# Editing a minibinder against a Thalassospira Gp138 domain protein

A surface rich in lysine and arginine poses a mixed chemical problem: these side chains end in positive charges, but their long stems are largely nonpolar. A binder must pay for displacing water from the tips while packing against the stems. Such a site, formed mostly by loops and short helical stretches, lies on the target, a phage protein Gp138 N-terminal domain-containing protein from Thalassospira. The starting design is a three-helix minibinder of 93 residues. All structures and binding outcomes here come from calculation, not experiment.

Target sequence: MSEYFARSALMQAVKDRLEVKPDRPEIVIGRISEIPAESLPAISIYAPVDNMEPKGAFWEFDASVNLNIEVHCQVAEGWCAAAEQETQSIIFTLFADGSFRRLWKKPPSISIKQFVSDKGGPMVGEIITMSGELQRPRVISIDAGELQGIDIEQGAIDNESAG

Starting binder: GMTLKELLQELREQMYYARENLEEAVDDGDPEEEIRAIIEWYKAQLENIGEEMAEFAREEGDPEIARILSRAYRKAQRRFLKLKAEVLRRLRQ

Backbone model:
Amino acid sequence: MSEYFARSALMQAVKDRLEVKPDRPEIVIGRISEIPAESLPAISIYAPVDNMEPKGAFWEFDASVNLNIEVHCQVAEGWCAAAEQETQSIIFTLFADGSFRRLWKKPPSISIKQFVSDKGGPMVGEIITMSGELQRPRVISIDAGELQGIDIEQGAIDNESAG
Amino acid sequence: GMTLKELLQELREQMYYARENLEEAVDDGDPEEEIRAIIEWYKAQLENIGEEMAEFAREEGDPEIARILSRAYRKAQRRFLKLKAEVLRRLRQ
Repeated sequence: MSEYFARSALMQAVKDRLEVKPDRPEIVIGRISEIPAESLPAISIYAPVDNMEPKGAFWEFDASVNLNIEVHCQVAEGWCAAAEQETQSIIFTLFADGSFRRLWKKPPSISIKQFVSDKGGPMVGEIITMSGELQRPRVISIDAGELQGIDIEQGAIDNESAG
Repeated sequence: GMTLKELLQELREQMYYARENLEEAVDDGDPEEEIRAIIEWYKAQLENIGEEMAEFAREEGDPEIARILSRAYRKAQRRFLKLKAEVLRRLRQ
């Protein structure tokens, strides 16, 4: 859990979640400038920028990420529909997973762009970019015993059996 | 899958984050549309945990576990409704 600020840990978690579906294209971590035609279709995952900024005076930091998931296709009739179908499957898979959703402080921005590459032969596909702030890495208990009108569960975080 | 303890802990954590993030958004003067989106985001997280609790209770087949989880979930629902009402009231000021 402490590694979700590391780009490699985030990307590996996404890869592991997506690979649960058995017929998904091969997933590679890292930005790839060339994929052999015999290896298409393929998915690459990279997060070229992350950022941590102090938030408030306490133990909390906002972490901003740009998670990129590229769907690579061979140039062939129907590639747009195939890329779109895979793109939608990826988004659905990740956002149907409560563990993945709970990583985000609020709804991330999602953009989808088509790309065309001619390095090593024509290649096309779509890039999903999920941009947003990750949930703070530390939960700070708030002692509300003296505050009237604040309905904070006194035992919700620190007094019940926690796993 | 999650254990009983993990389900209860996750519910508490999402309620804590909901309050913290909504209060911060209101204090920061965020647009109403964004604050309503955050409300719906945490509603969805709580509902997802409720669904996981229902599945866990079904798999366990123990009526006492089902009662514990149902009581915890209903308590969280009441608290979330109060938080939502408080947030929306502040937006009208």

Edits always refer to binder residues, and each trial is made on, and compared with, the best design so far.

## Trial 1. Y16W+W41Q

The predicted effect of Y16W+W41Q on binding is strongly unfavorable. Y16, on helix 1, rests against target V139. W41, on helix 2, nestles among target F95, R101, W104 and K106 to P108, and hydrogen-bonds to the W104 backbone. The variant has no reliable pose. Glutamine probably cannot replace the broad indole ring, though Y16W may contribute.

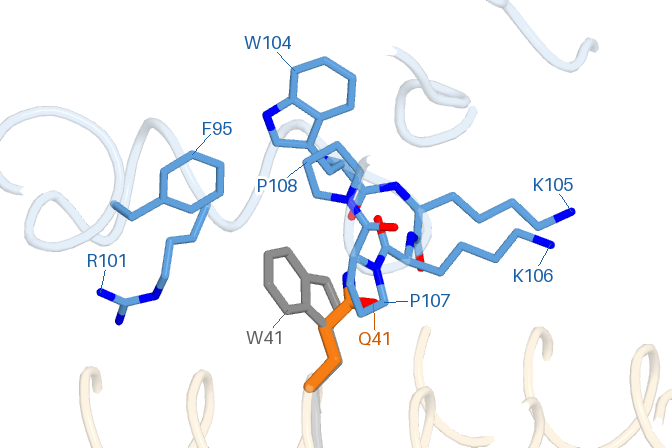
W41Q on the earlier pose near target F95, R101, W104 and P107, with the old side chain gray, the new one orange and target residues blue. Here and below, any dashes link polar atoms that lie close in one sampled model; the text goes by what most predictions agree on, which may be fewer bonds.

## Trial 2. E24A+I38L

Under E24A+I38L, the interface is expected to weaken. E24, on helix 1, forms salt bridges with target K55 and K105 despite the nearby acidic D62, while I38, on helix 2, leans on target K106. No dependable pose emerges, so lost charge pairing and altered side-chain branching both remain possible causes.

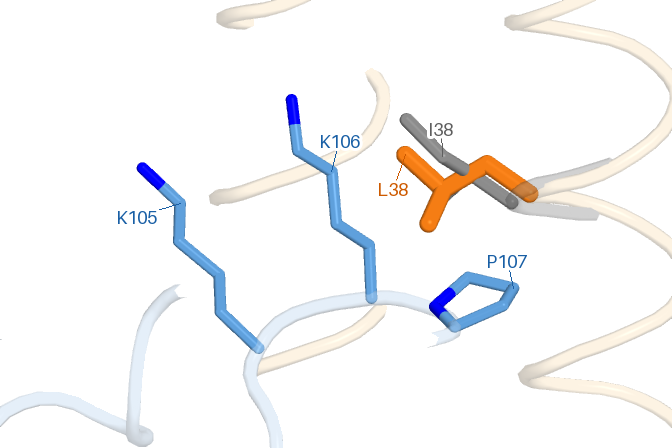
I38L on the earlier pose, beside target K105, K106 and P107.

## Trial 3. R19S+N21R

Predicted binding with R19S+N21R worsens sharply. On helix 1, R19 has no stable target contact, whereas N21 lies against target K105 and hydrogen-bonds to Q135. The variant cannot be placed with confidence. A long, positive arginine plausibly fits poorly beside that lysine.

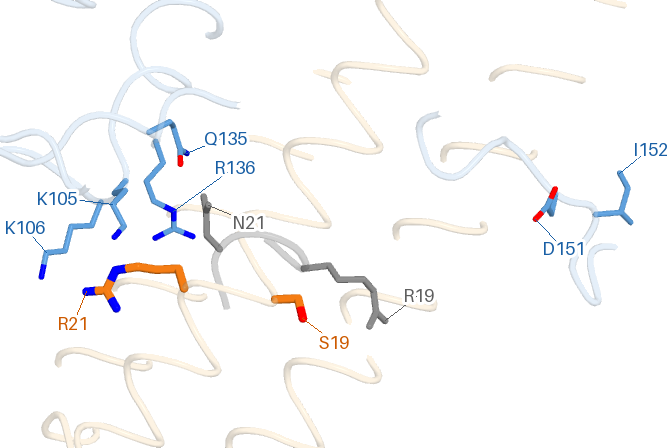
N21R and R19S, with target K105, K106, Q135 and R136.

## Trial 4. Q14L+N48D

The Q14L+N48D variant's affinity is estimated to be close to that of the starting design. On helix 1, L14 loses the glutamine's contact with target R102. On helix 2, D48 trades packing on target R101 and a hydrogen bond to R102 for a salt bridge with R101. The binder shifts, and its Y17 bonds to the target R136 backbone. Gains and losses may cancel, and neither edit is kept.

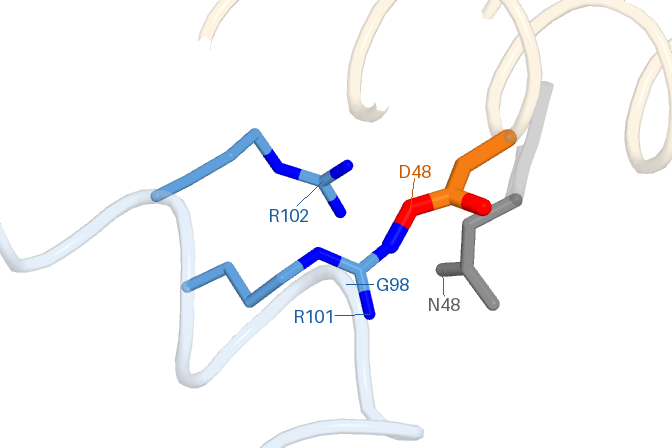
N48D with target G98, R101 and R102.

## Trial 5. N21D+Q45V

N21D+Q45V is predicted to bind far less strongly than the starting design. Q45, on helix 2, hydrogen-bonds to target R101 and lies along R101 and R102. Valine cannot make that bond, and aspartate at 21 lacks asparagine's hydrogen-bond donor. With no trustworthy pose, either loss could be responsible.

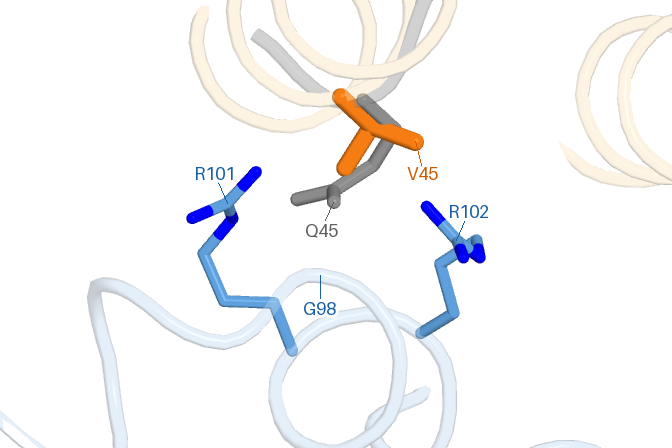
Q45V on the earlier pose, near target G98, R101 and R102.

## Trial 6. Y16A+Y17Q

The prediction makes Y16A+Y17Q neutral for binding. Both helix 1 tyrosines originally touch target V139. In the shifted pose, A16 makes no lasting contact, and Q17 retains only the contact with target Q135. The two rings appear dispensable here, but the starting design stands.

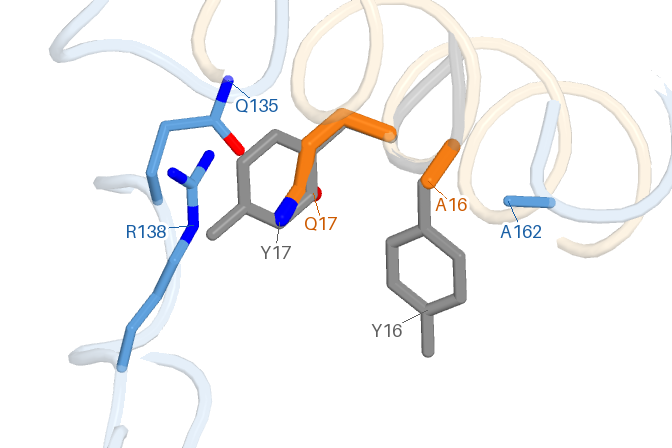
Y17Q and Y16A near target Q135 and R138, with the old binder laid onto the new pose.

## Trial 7. Y17N+D28R

The computed effect of Y17N+D28R on binding is favorable. N17 gives up target V139, stays against Q135 and adds a hydrogen bond to R138. As the binder moves, its Y16 settles on target R138 and its E20 forms a salt bridge with that arginine. R28, on helix 1, replaces a noncontacting aspartate and approaches target K106, an apparent repulsion. The new network around R138 is the likelier benefit, although the edits are not separated. Both are carried forward.

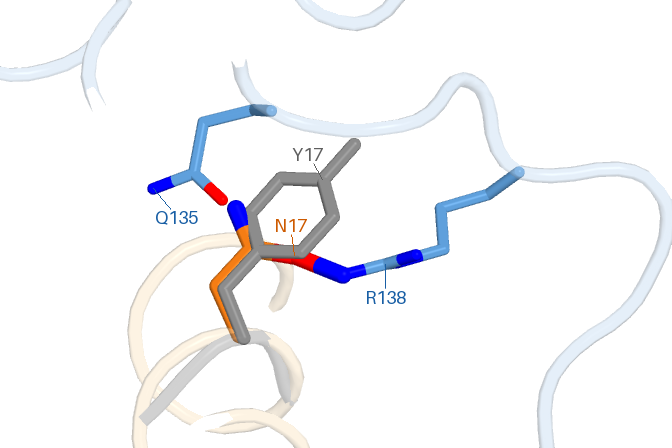
Y17N with target Q135 and R138, the old binder laid onto the new pose.

## Trial 8. E10L+N21D

Under E10L+N21D, the modelled interface becomes much weaker. Leucine removes the salt bridge from E10, on helix 1, to target R102. Aspartate again replaces the amide beside target K105 and Q135, and no reliable pose results. N21D is shared with trial 5, suggesting that a neighboring lysine does not guarantee a place for an acid.

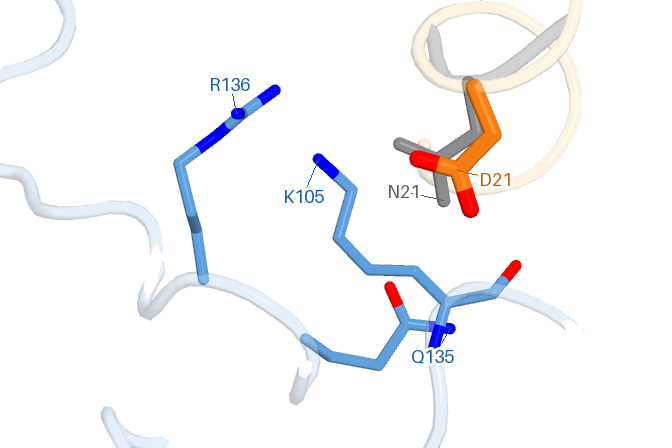
N21D on the earlier pose, with target K105, Q135 and R136.

## Trial 9. Q45Y+R79Y

Computed binding with Q45Y+R79Y worsens greatly. Y45 touches target R102 but loses the glutamine's contacts with R101. Y79, on helix 3, reaches target I152, where the arginine had no steady partner. The pose moves, parting binder Y42 from its packing on target K105 and binder I49 from target R102. A bulky ring at 45 may unseat helix 2.

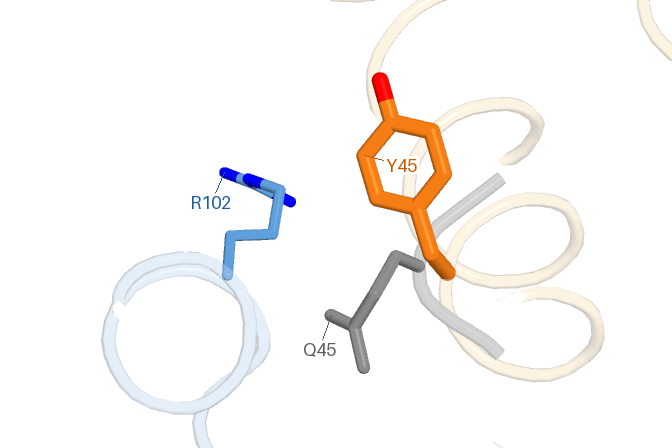
Q45Y beside target R102, with the old binder laid onto the new pose.

## Trial 10. L8F+E34T

The L8F+E34T variant's affinity is estimated to be lower than that of the best design so far. On helix 1, F8 sits against target L147, which leucine only grazes, and the shifted pose brings binder E13 onto target R138. On helix 2, T34 loses the salt bridge to target K106. The added packing seems insufficient to offset the other changes.

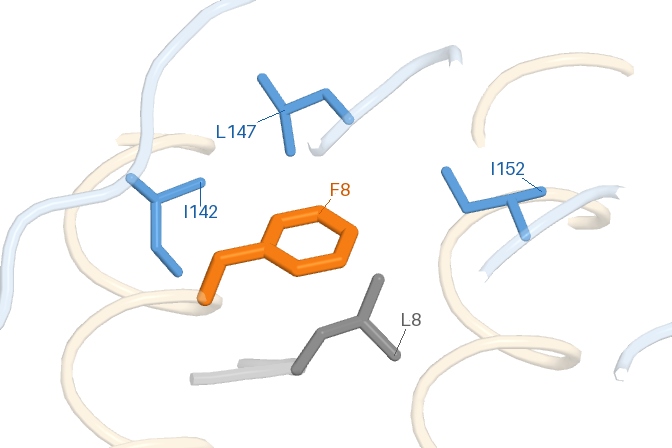
L8F with target I142, L147 and I152.

## Trial 11. Y16V+Q45R

Y16V+Q45R is expected to bind less strongly than the best design so far. V16 still touches target R138, while R45 bonds to the backbone of target R101 and W104. The binder shifts, its R12 and K75 reaching target I140 and E153, but its Y42 loses packing on target K105 and a hydrogen bond to Q135. A long cation beside two target arginines may cost more than its new bonds return.

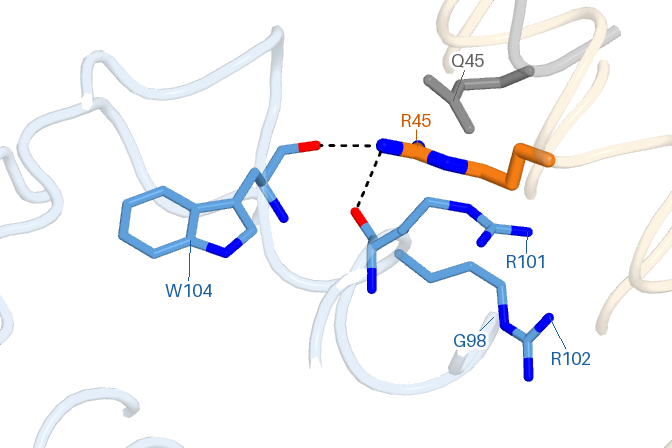
Q45R with target G98, R101, R102 and W104.

## Trial 12. L4M+I38E

L4M+I38E is a heavy predicted loss for binding. L4, on helix 1, has no persistent target contact, while I38 lies against target K106. The variant has no dependable pose. Glutamate could in principle pair with the lysine's tip, but this position may need nonpolar contact with its stem.

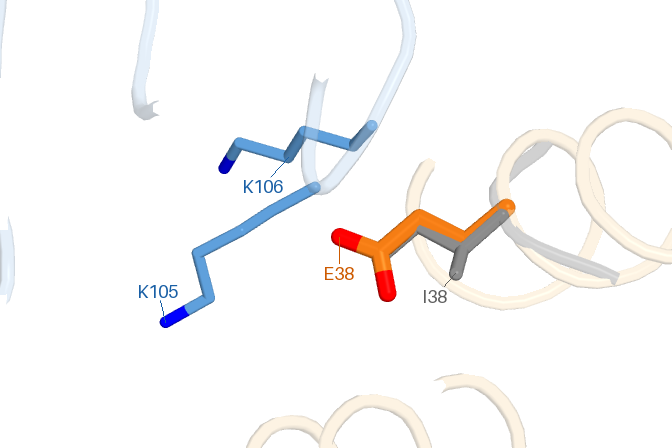
I38E on the earlier pose, beside target K105 and K106.

## Trial 13. E10L+N48D

For E10L+N48D, the computed verdict on binding is favorable. L10 keeps contact with target R102 without the salt bridge, and D48 exchanges a hydrogen bond to R102 for a salt bridge with target R101. In the adjusted pose, binder N21 bonds to the target K105 backbone. Binder E34, Q45 and I49 respectively lose a salt bridge to target K106, a hydrogen bond to R101 and packing on R102.

Both edits are carried forward. Each has appeared with another partner without a gain, so context matters, and N21D becomes the stronger suspect in trial 8.

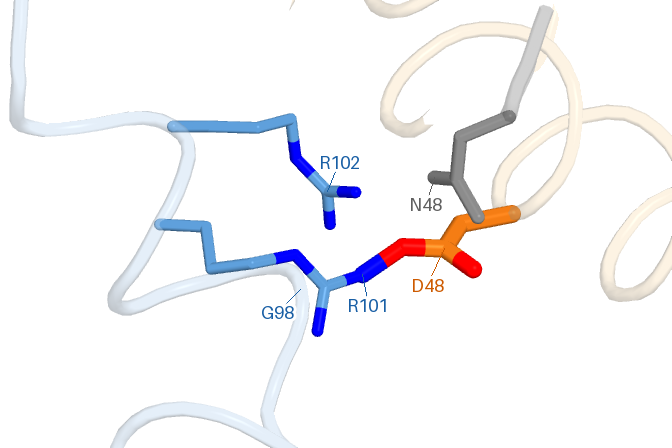
N48D with target G98, R101 and R102.

## Trial 14. A44V+Q45N

Under A44V+Q45N, the interface is predicted to strengthen. V44, on helix 2, just brushes target R101, and N45 hydrogen-bonds to that arginine, which Q45 now only touches. The hydrogen bond to target Q135 passes from binder Y42 to N17. The shorter amide may suit the spacing to R101, though valine could also help. Both edits are kept.

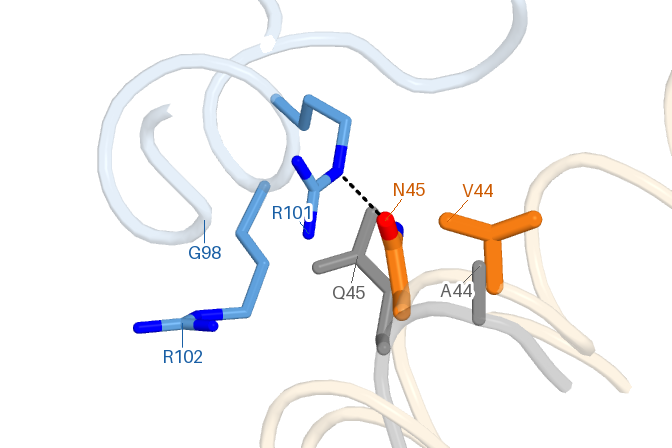
Q45N and A44V with target G98, R101 and R102.

## Trial 15. Q9G+L10E

Modelled binding with Q9G+L10E worsens. Q9, on helix 1, bonds to the target I140 backbone and rests on I142, but glycine scarcely reaches either. E10 restores the salt bridge to target R102. In the shifted pose, binder Y42 and I49 regain target Q135 and R102, while binder K5, R12 and N45 lose their links to target L147, E146 and R101. Glycine may also loosen the helix.

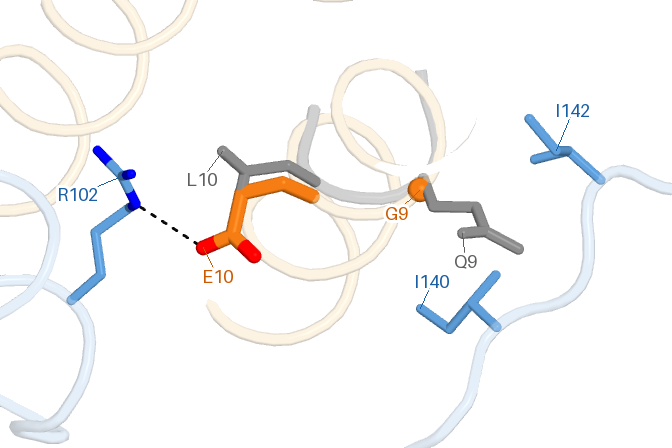
Q9G and L10E with target R102, I140 and I142.

## Trial 16. I38A+I68Y

The I38A+I68Y variant's affinity is estimated to be far below that of the best design so far. A38 no longer reaches target K106. On helix 3, Y68 trades contact with target G149 for packing on L147 and I150 and a bond to the L147 backbone. The binder moves: Y42 and I49 regain contacts, but K5 leaves target L147, and N17 and N21 lose bonds to target Q135 and the K105 backbone. Either the missing bulk at 38 or the added bulk at 68 could be responsible.

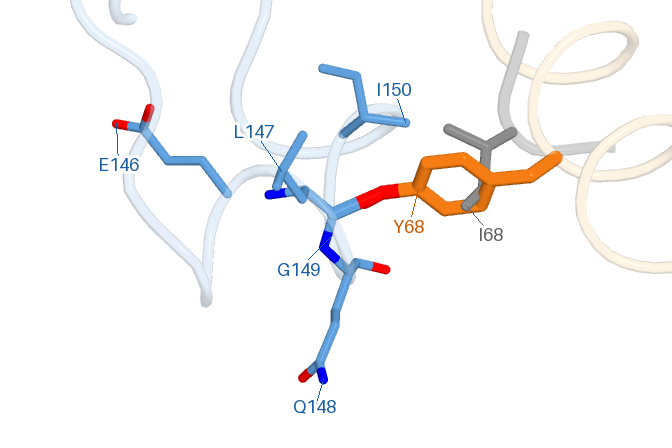
I68Y with target L147, G149 and I150.

## Trial 17. N21Q+D48N

N21Q+D48N is predicted to bind about as strongly as the best design so far. Q21 still touches target K105 but loses both hydrogen bonds. N48 gives up salt bridges to target R101 and R102 and rests on G98, and binder E24 loses its bridge to target K105. The shifted pose may compensate, as binder W41 and Y42 bond to target R101 and Q135, and I49 meets R102. Neither edit is kept.

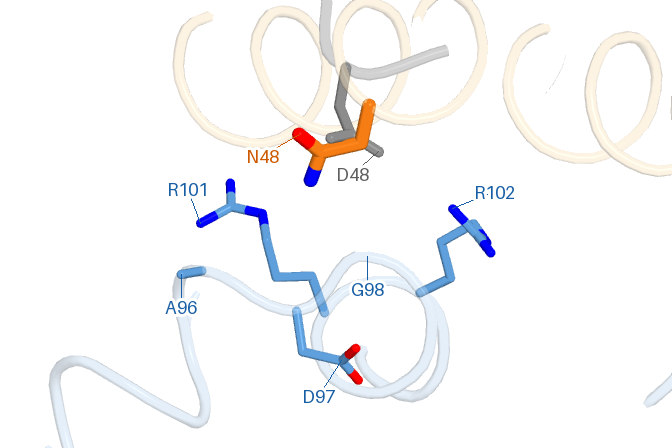
D48N with target G98, R101 and R102.

## Trial 18. I38V+E52D

I38V+E52D comes out neutral for computed binding. V38 preserves the contact with target K106. The shorter D52, on helix 2, loses the salt bridge to target R102, and binder N21 loses its bond to the target K105 backbone. Neither link appears essential here, and the edits are not retained.

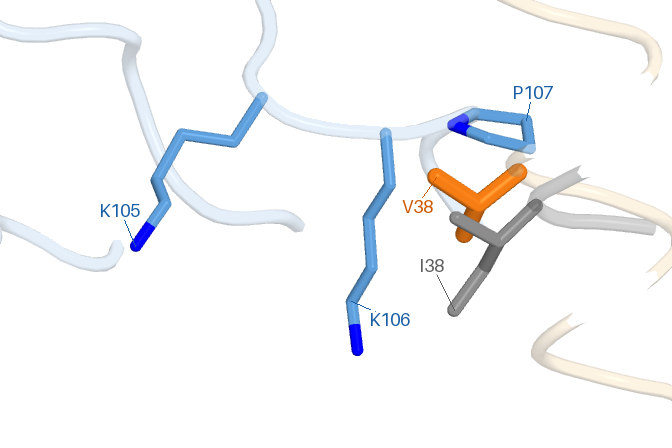
I38V with target K105, K106 and P107.

## The resulting design

The best design overall is that of trial 14, carrying E10L+Y17N+D28R+A44V+Q45N+N48D. It is predicted to bind far better than the start, with a confidently modelled interface.

Final binder: GMTLKELLQLLREQMYNARENLEEAVDRGDPEEEIRAIIEWYKVNLEDIGEEMAEFAREEGDPEIARILSRAYRKAQRRFLKLKAEVLRRLRQ

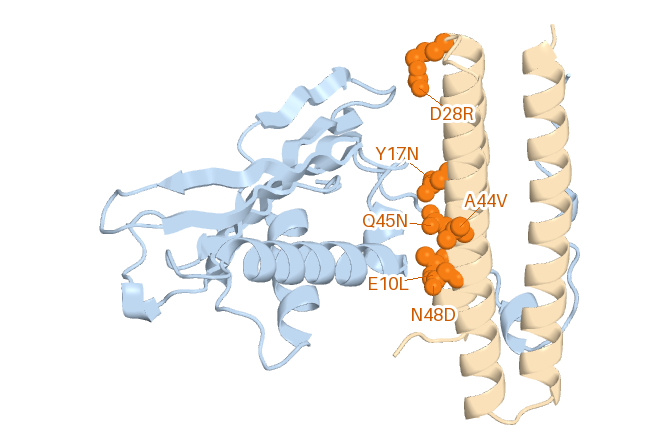
The whole final complex, with the target pale blue, the binder pale orange and side chains that differ from the start as orange spheres.

## What this target wants from a binder

Because edits come in pairs, preferences at single positions are inferences. On helix 2, the predictions favor a large aromatic, W41, against target F95, W104 and the following loop, with Y42 beside target K105. Position 38 suits a nonpolar, beta-branched isoleucine or valine against target K106; variants with leucine, alanine or glutamate all fare worse. Near target R101 and R102, the favored combination is L10, V44, N45 and D48, although the salt bridges from binder positions 48 and 52 appear expendable.

On helix 1, the predictions favor neutral amides: Q9 at the target I140 backbone, N17 between target Q135 and R138, and asparagine or glutamine at 21 beside target K105. Binder E20 and E24 pair with target R136, R138, K55 and K105, while binder L4, K5, L8 and R12 cover the nonpolar target residues I140, I142 and L147.

The predictions argue against either charge at 21, against valine, tyrosine or arginine at 45, and probably against glycine at 9. They also give no support to adding aromatic contacts at the edges, or to placing an acid beside every positive charge on the target.